# Substitutions in a helical minibinder against a DUF222 domain-containing protein

The target is a DUF222 domain-containing protein from a Chloroflexota bacterium. All structures and outcomes here are model-based predictions, untested by experiment.

Target sequence: MFAVHDMLRTELAALDRGIGDPRPSALLRAELLAARKRVYETLHPSSRHGGAPGRAGGGKAPRCDRTSPPVRSHAADAALRTGLSERSIRQLVQIAEGIPASLRDLIRDTPLARRQRLLLEVARARLDPEEQRRRVGAALGRRSLAGT

Starting design: MDDELERELIESFARLLAEGRSPEEVVERWRKLKERLLEEYRRRKGPGSPYHDLAFRARYAGVFAEQAEALEEAYR

Predicted structure:
Amino acid sequence: MFAVHDMLRTELAALDRGIGDPRPSALLRAELLAARKRVYETLHPSSRHGGAPGRAGGGKAPRCDRTSPPVRSHAADAALRTGLSERSIRQLVQIAEGIPASLRDLIRDTPLARRQRLLLEVARARLDPEEQRRRVGAALGRRSLAGT
Amino acid sequence: MDDELERELIESFARLLAEGRSPEEVVERWRKLKERLLEEYRRRKGPGSPYHDLAFRARYAGVFAEQAEALEEAYR
């Protein structure tokens, strides 16, 4: 149903405009990119799990059974559309996927929400919830002791 | 809360899909459902954040993608 795909493509375009806007916090941008990944993978199911982008182009001339044209991974597509590097996109998605929603809500209205590198350090502790909470607490409580 | 809005979105979509309308009419009503949900989201969040529309997209994009898949299956 082409009309549904057109609506999803419209959604991707709106997400891309928001991701390109410098005003949102790093946390909100991370959440927008994770949302973008979900929409993109719905439009292109073969791109899931890091995408297998090269498999679709293998020369199956026959109406190509069920394979549509080759598709990029989410990170590659988002980089083309937003101008961010693929590495930045993977880091931002890692932030949103690695920090539980309850903890993201705690962070949202704090200065930590703007600190992408620190958010990534929190996300990297995703397998150890106690350490993850400790990193958030440290970033909120002692970050500015050396302020000038 | 946002859980209430998500439930309303899911239930309203399920009713819309069961009504047997033409694909074009379903898509138009689905678009209007999303617009109503955004207006309610704005109302509940208040005038504080300039980024309500972006936060809405981040919060509900996955549900909309699942609904798009359901529409494609229903009208295949």
């Amino acid at each position: 149903m082409f009309a549904v795909h057109d609506m999803l493509r419209t959604e991707l375009a709106a997400l891309d405009r928001g991701i390109g806007d410098p005003r949102p916090s790093a946390l909100l941008r991370a959440e927008l990119l994770a949302a973008r990944k979900r929409v993109y993978e719905t439009l292109h199911p073969s791109s899931r799990h890091g995408g297998a982008p090269g498999r679709a182009g293998g020369g199956k001339a026959p109406r190509c059974d069920r394979t549509s044209p080759p598709v990029r991974s989410h990170a590659a597509d988002a980089a083309l559309r937003t101008g961010l590097s693929e590495r930045s996109i993977r880091q931002l998605v890692q932030i949103a996927e690695g920090i539980p929603a309850s903890l993201r809500d705690l962070i949202r209205d704090t200065p930590l929400a703007r600190r992408q590198r620190l958010l990534l350090e929190v996300a990297r502790a995703r397998l150890d919830p106690e350490e993850q909470r400790r990193r958030v607490g440290a970033a909120l409580g002692r970050r500015s002791l050396a302020g000038t | 809360m946002d859980d209430e809005l998500e439930r309303e979105l899911i239930e309203s979509f399920a009713r819309l899909l069961a009504e047997g309308r033409s694909p074009e009419e379903v898509v138009e009503r689905w678009r209007k459902l999303k617009e109503r949900l955004l207006e309610e989201y704005r109302r509940r969040k208040g005038p504080g954040s300039p980024y309500h529309d972006l936060a809405f997209r981040a919060r509900y994009a996955g549900v909309f993608a699942e609904q798009a898949e359901a529409l494609e299956e229903a009208y295949r």

The 76-residue binder lays its second and third helices against a mostly helical surface of the target. From helix 2, V27 and W30 rest on target M7, and K34 forms a salt bridge with target E11. Helix 3 runs along the site, from Y51 at the target's R23–P24 loop to Y75 at target M1. Between them, binder L54, A58, A61, A68 and L71 supply nonpolar contacts, while R57, E69 and E72 pair with target E11, R48 and H5, respectively.

Each variant is made from the running best, initially this design, and compared with it. Substitutions always refer to the binder.

## A61G/A65L

With A61G/A65L in place, the binder is predicted to bind worse. In helix 3, A61 lies against target A35, and A65 only grazes target R38 and T42. The variant cannot be placed reliably, so its contacts are unknown. Glycine may loosen the helix, or leucine may crowd the target.

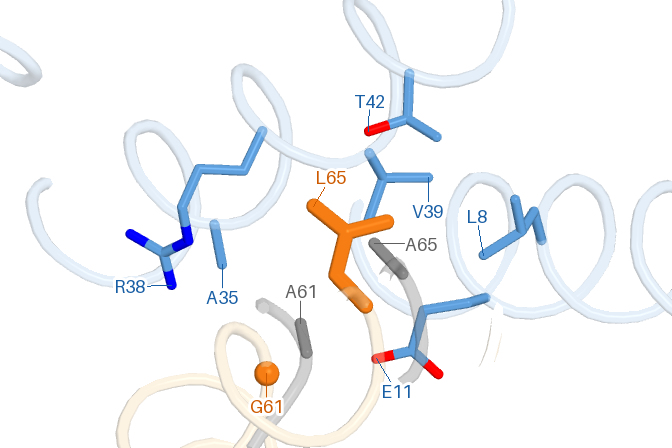
A61G and A65L near target A35, R38, V39 and T42, with old side chains in gray, new ones in orange and target residues in blue. Throughout, dashed lines are the polar contacts of just the one model drawn; the discussion ignores those that don't recur across predictions.

## A61R/Y75K

For A61R/Y75K, the computed verdict is strongly unfavorable. Charged side chains replace the methyl group against target A35 and the ring against target M1. No dependable pose emerges, though a poor match between charge and nonpolar surface is a reasonable explanation.

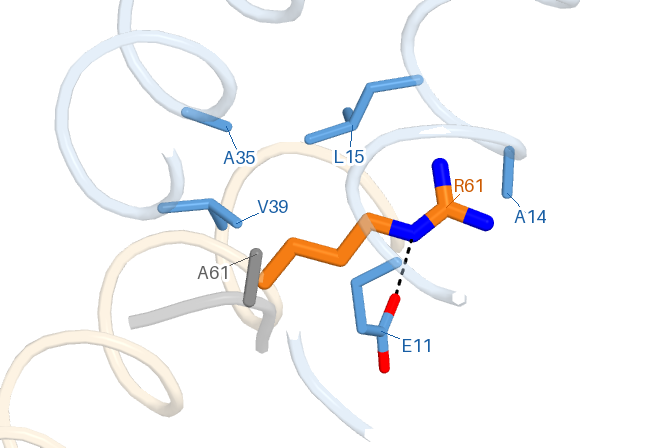
A61R with target E11, A14, L15, A35 and V39.

## A61P/A65L

The prediction for A61P/A65L is greatly reduced binding, with no trustworthy pose. This variant differs from the first only at position 61, opposite target A35. Proline lacks the backbone NH needed for helical hydrogen bonding and may distort helix 3 more than glycine does.

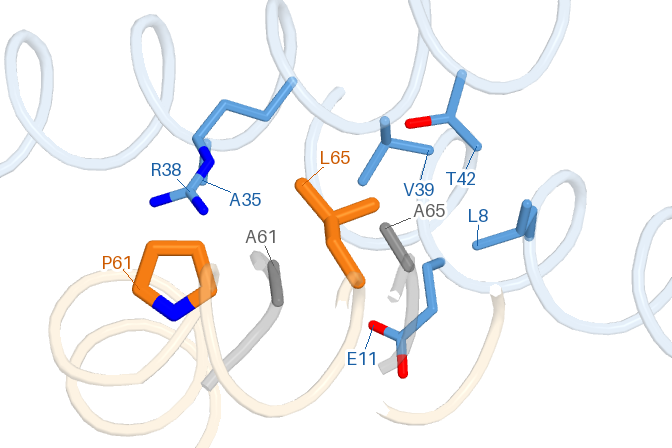
A61P and A65L near target L8, A35, R38 and T42.

## Y51S/E72K

Modelled binding worsens sharply with Y51S/E72K, and the binder's position becomes uncertain. Serine removes the ring that lies against target R23, P24 and L28, while lysine reverses the charge of the residue that hydrogen-bonds to target H5. Either end of helix 3 could be responsible.

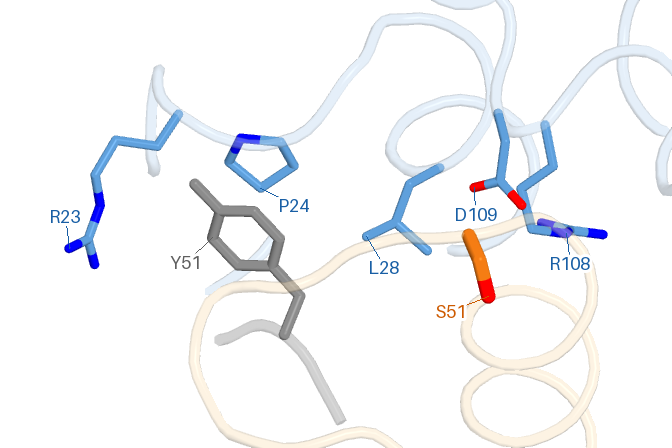
Y51S near target R23, P24 and L28, with the variant laid onto the earlier design's pose.

## R31F/R57F

According to the model, R31F/R57F decreases binding. R31 in helix 2 merely brushes target M7, but R57 forms a salt bridge with target E11 and rests against A14 and L15. Phenylalanine cannot supply that charge pairing, a possible cause, although no reliable pose is available to check.

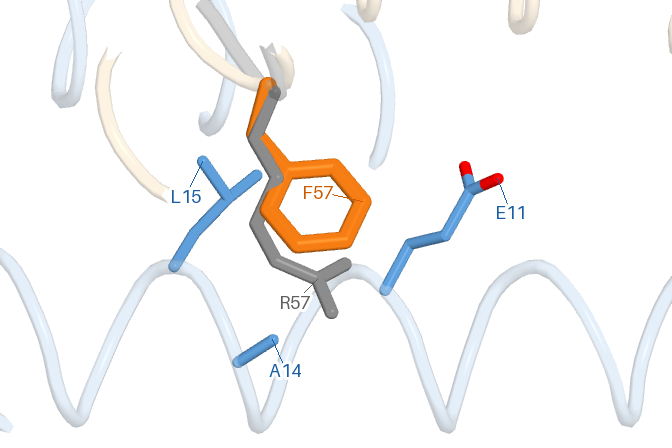
R57F with target E11, A14 and L15.

## V27E/A61L

With V27E/A61L, the binder is expected to bind much worse. Glutamate puts a charge where valine meets nonpolar target A3 and M7, and leucine adds bulk opposite target A35. Both could strain the fit, but the pose is unresolved.

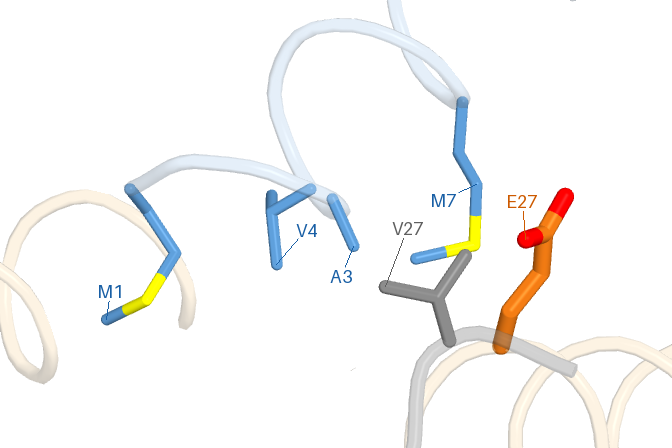
V27E with target M1, A3, V4 and M7.

## A55L/A65I

The predicted verdict on A55L/A65I is heavily unfavorable, again without a credible pose. Both alanines make only glancing contact, A55 with target L28 and A65 with target R38 and T42. A light contact need not mean there is room for a larger side chain.

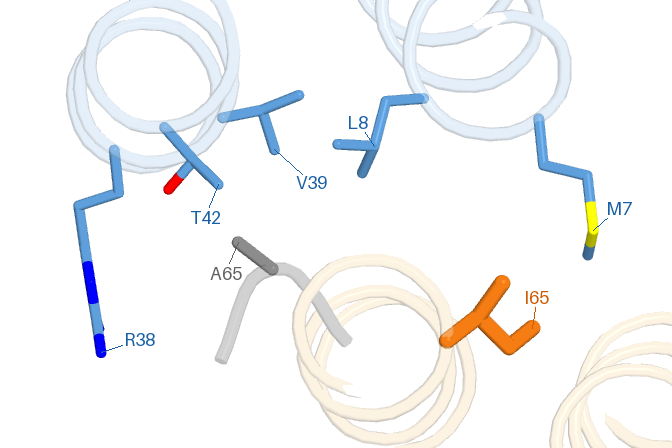
A65I near target R38, V39 and T42, with the variant laid onto the earlier design's pose.

## K34E/E69L

K34E/E69L gives much weaker computed binding and no settled pose. Glutamate at 34 would face a like charge in target E11, and leucine at 69 cannot keep the salt bridge to target R48. Either change may be costly. The starting design remains the running best.

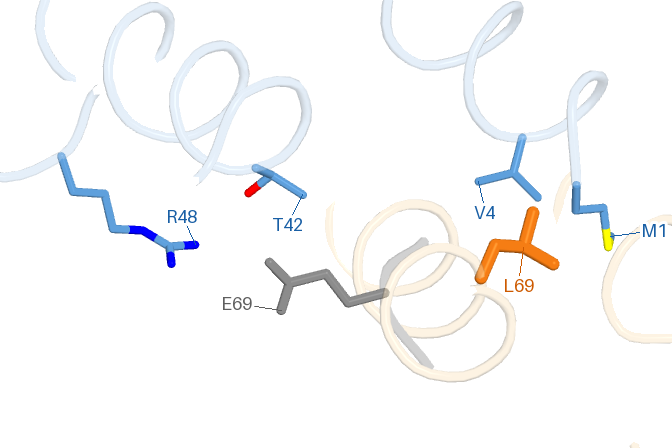
E69L near target T42 and R48, with the variant laid onto the earlier design's pose.

## K45R/L54F

Predicted binding improves greatly with K45R/L54F. Position 45, in helix 2, has no lasting target contact with either residue. F54 keeps leucine's contacts with target G18 and L32 and extends to D21 and P24, so the ring may cover this patch more fully, though its contribution is not isolated.

Elsewhere, binder K34 gains contact with target M7, P50 with R23 and A61 with L15, while V27 leaves target A3 and M7 and Y51 leaves R23. Both substitutions are carried forward.

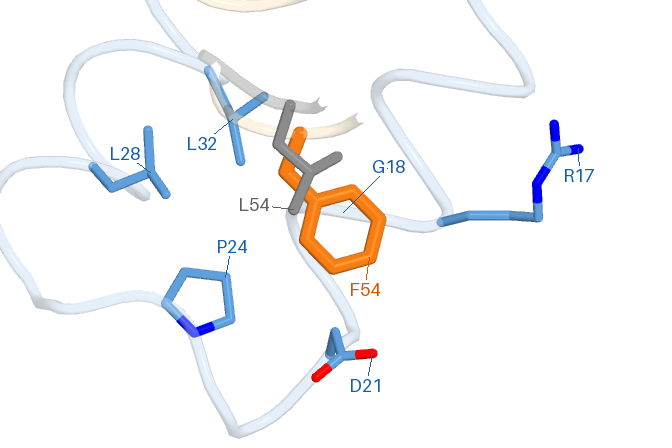
L54F with target G18, D21, P24 and L32.

## A55K/R57K

The model has A55K/R57K decreasing binding substantially. K55 now rests on target L28, and K57 retains arginine's salt bridge to target E11 and contact with A14. Binder E72 gains target M1, but K34 loses M7 and A61 loses L15. These shifts do not clearly explain so large a drop; keeping a salt bridge is evidently no guarantee.

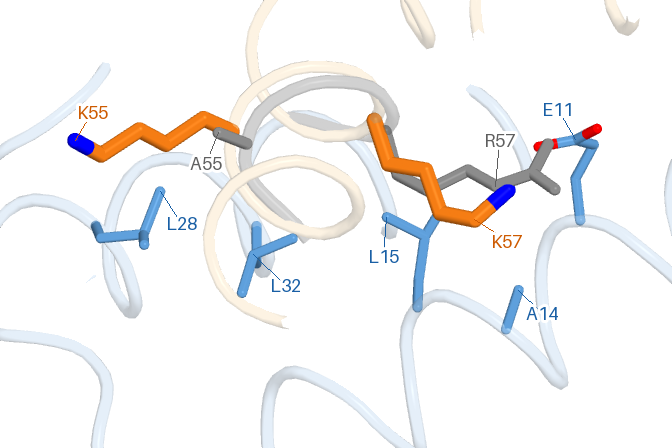
A55K and R57K with target E11, A14, L15, L28 and L32.

## K34Y/Y51E

With K34Y/Y51E in place, the binder is predicted to bind better. Y34 gives up lysine's salt bridge to target E11 and its contact with M7, instead hydrogen-bonding to E11 and lying against it. E51 trades target P24 and L28 for R23, where its negative charge may suit, although no salt bridge appears.

Binder V27 and W30 also gain target V4, and A61 gains E11. The credit cannot be divided, and both substitutions join the running best.

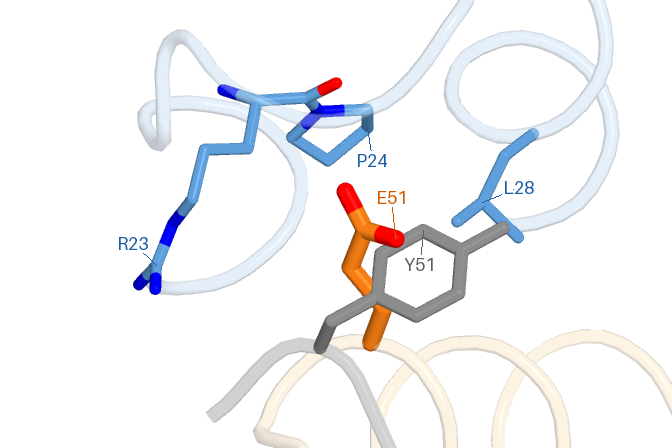
Y51E with target R23, P24 and L28.

## R31L/F54L

For R31L/F54L, the modelled verdict is unfavorable. L31 still rests on target M7, as arginine does in the running best. L54 keeps target G18 and L32 but loses D21 and P24. Packing also disappears between binder P50 and target R23, R57 and E11, and F64 and L8, suggesting a looser fit along helix 3.

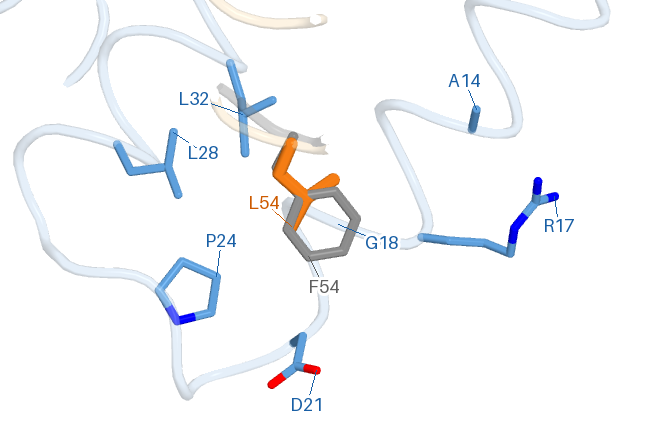
F54L with target G18, D21, P24 and L32.

## P50H/Y60S

The prediction for P50H/Y60S is severely reduced binding. Histidine keeps proline's contact with target R23, and position 60 has no persistent target contact before or after. Yet helix 2 shifts: binder E24 and V27 gain target A3 and V27 gains M7, while W30 loses V4 and Y34 loses its hold on E11. The replaced helix 3 residues may help maintain the binder's shape.

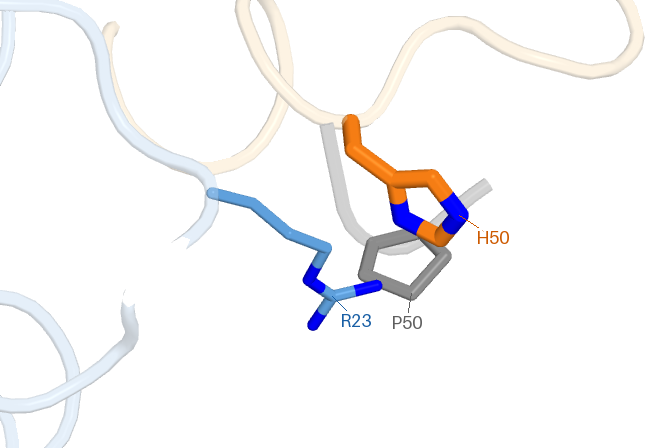
P50H beside target R23, with the old binder laid onto the new pose.

## A58Y/A68F

Computed binding worsens drastically with A58Y/A68F. A58 sits against target E31 and L32, and A68 against target L8. Aromatic rings probably overfill at least one of these spaces, but the variant has no reliable pose to show which.

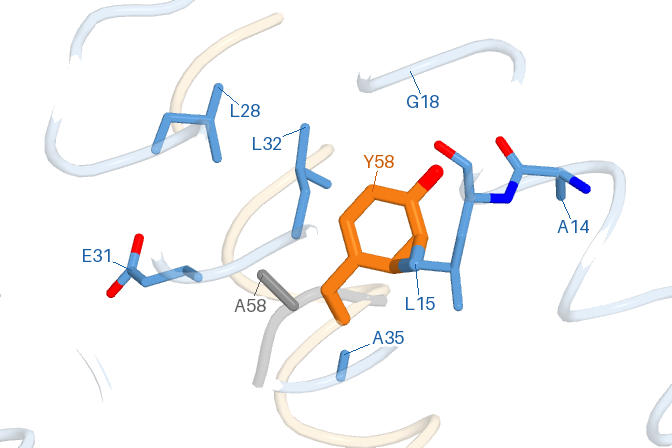
A58Y near target L15, E31, L32 and A35.

## F54L/R76A

According to the model, F54L/R76A increases binding. L54 again keeps target G18 and L32 while losing D21 and P24, and binder P50 leaves target R23. The terminal residue 76 has no stable target contact as arginine or alanine, so the contacts do not explain the gain.

F54L has now accompanied both a decline and an improvement, which indicates that the ring is dispensable here and that the partner substitution matters. This variant becomes the running best.

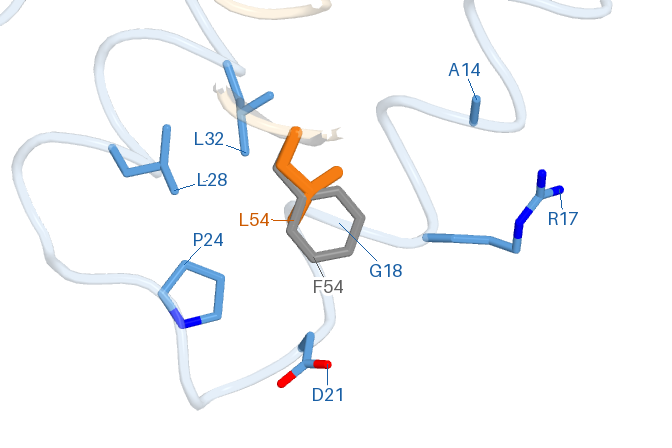
F54L with target G18, P24, L28 and L32.

## F56L/L71I

With F56L/L71I, the binder is expected to bind far more weakly. Position 56 makes no sustained target contact with either residue, and I71 still rests on target V4. Binder E24 gains target A3, L54 gains L28 and A65 gains R38. However, W30 loses target V4 and Y34 loses its hydrogen bond and packing with E11, just as with P50H/Y60S.

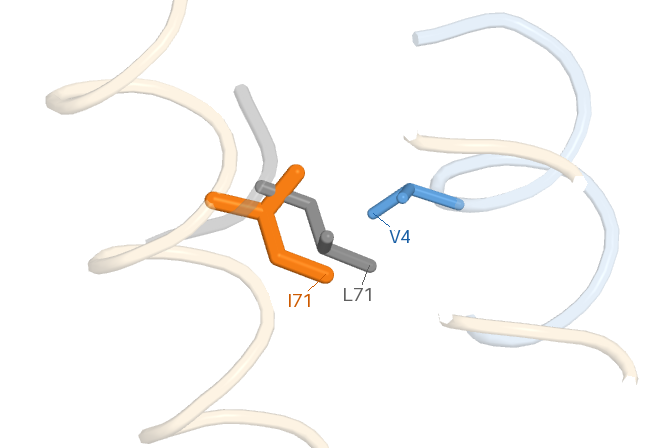
L71I beside target V4.

## L71I/E73R

Predicted binding holds about level with L71I/E73R. I71 now only skims target V4, position 73 has no regular target contact before or after, and binder A65 gains target T42. Since isoleucine is tolerated here, F56L is the likelier cause of the preceding drop, perhaps through the binder's internal packing, though neither variant isolates it. The running best is unchanged.

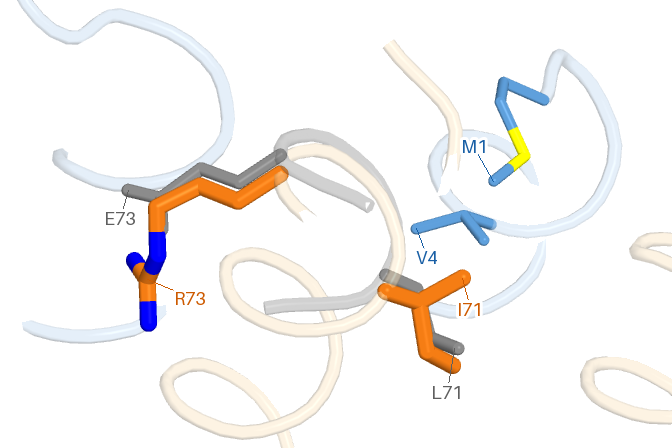
L71I and E73R with target M1 and V4.

## The final design

The best design overall is the F54L/R76A variant, which differs from the start by K34Y/K45R/Y51E/R76A, with position 54 back to leucine. It is predicted to bind far better than the starting design, and its interface is modelled with confidence.

Final design: MDDELERELIESFARLLAEGRSPEEVVERWRKLYERLLEEYRRRRGPGSPEHDLAFRARYAGVFAEQAEALEEAYA

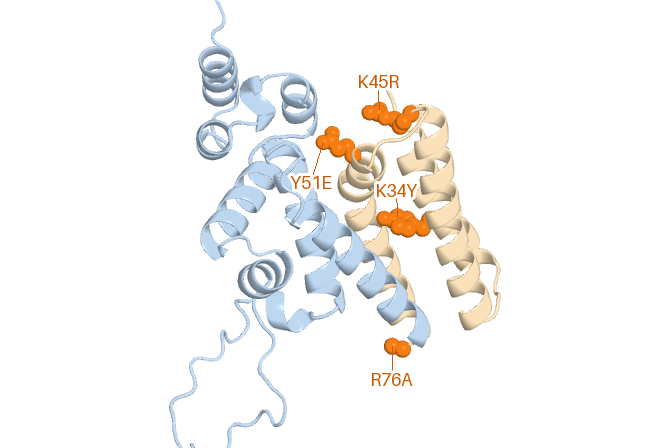
The whole final complex, with the target pale blue, the binder pale orange and side chains that differ from the start as orange spheres.

## What this target wants from a binder

The predictions favor nonpolar cover for target V4, M7 and L8, supplied by binder V27, W30, F64, A68 and L71, with R31 also resting on M7. At target G18 and L32, binder position 54 accepts leucine or phenylalanine.

They also favor polar partners for the target's polar side chains. Target E11 takes a hydrogen bond from binder Y34 and a salt bridge from R57. Binder E66 and E69 form salt bridges with target R38 and R48, and E72 hydrogen-bonds to target H5.

Along helix 3, the predictions favor alanine at 55, 58, 61, 65 and 68. They argue against adding bulk there, putting glycine or proline at 61, placing charge at 27, or setting an acid opposite target E11. They also suggest keeping F56 and Y60, although neither steadily touches the target. Because every variant changes two residues, these preferences are inferences from paired substitutions.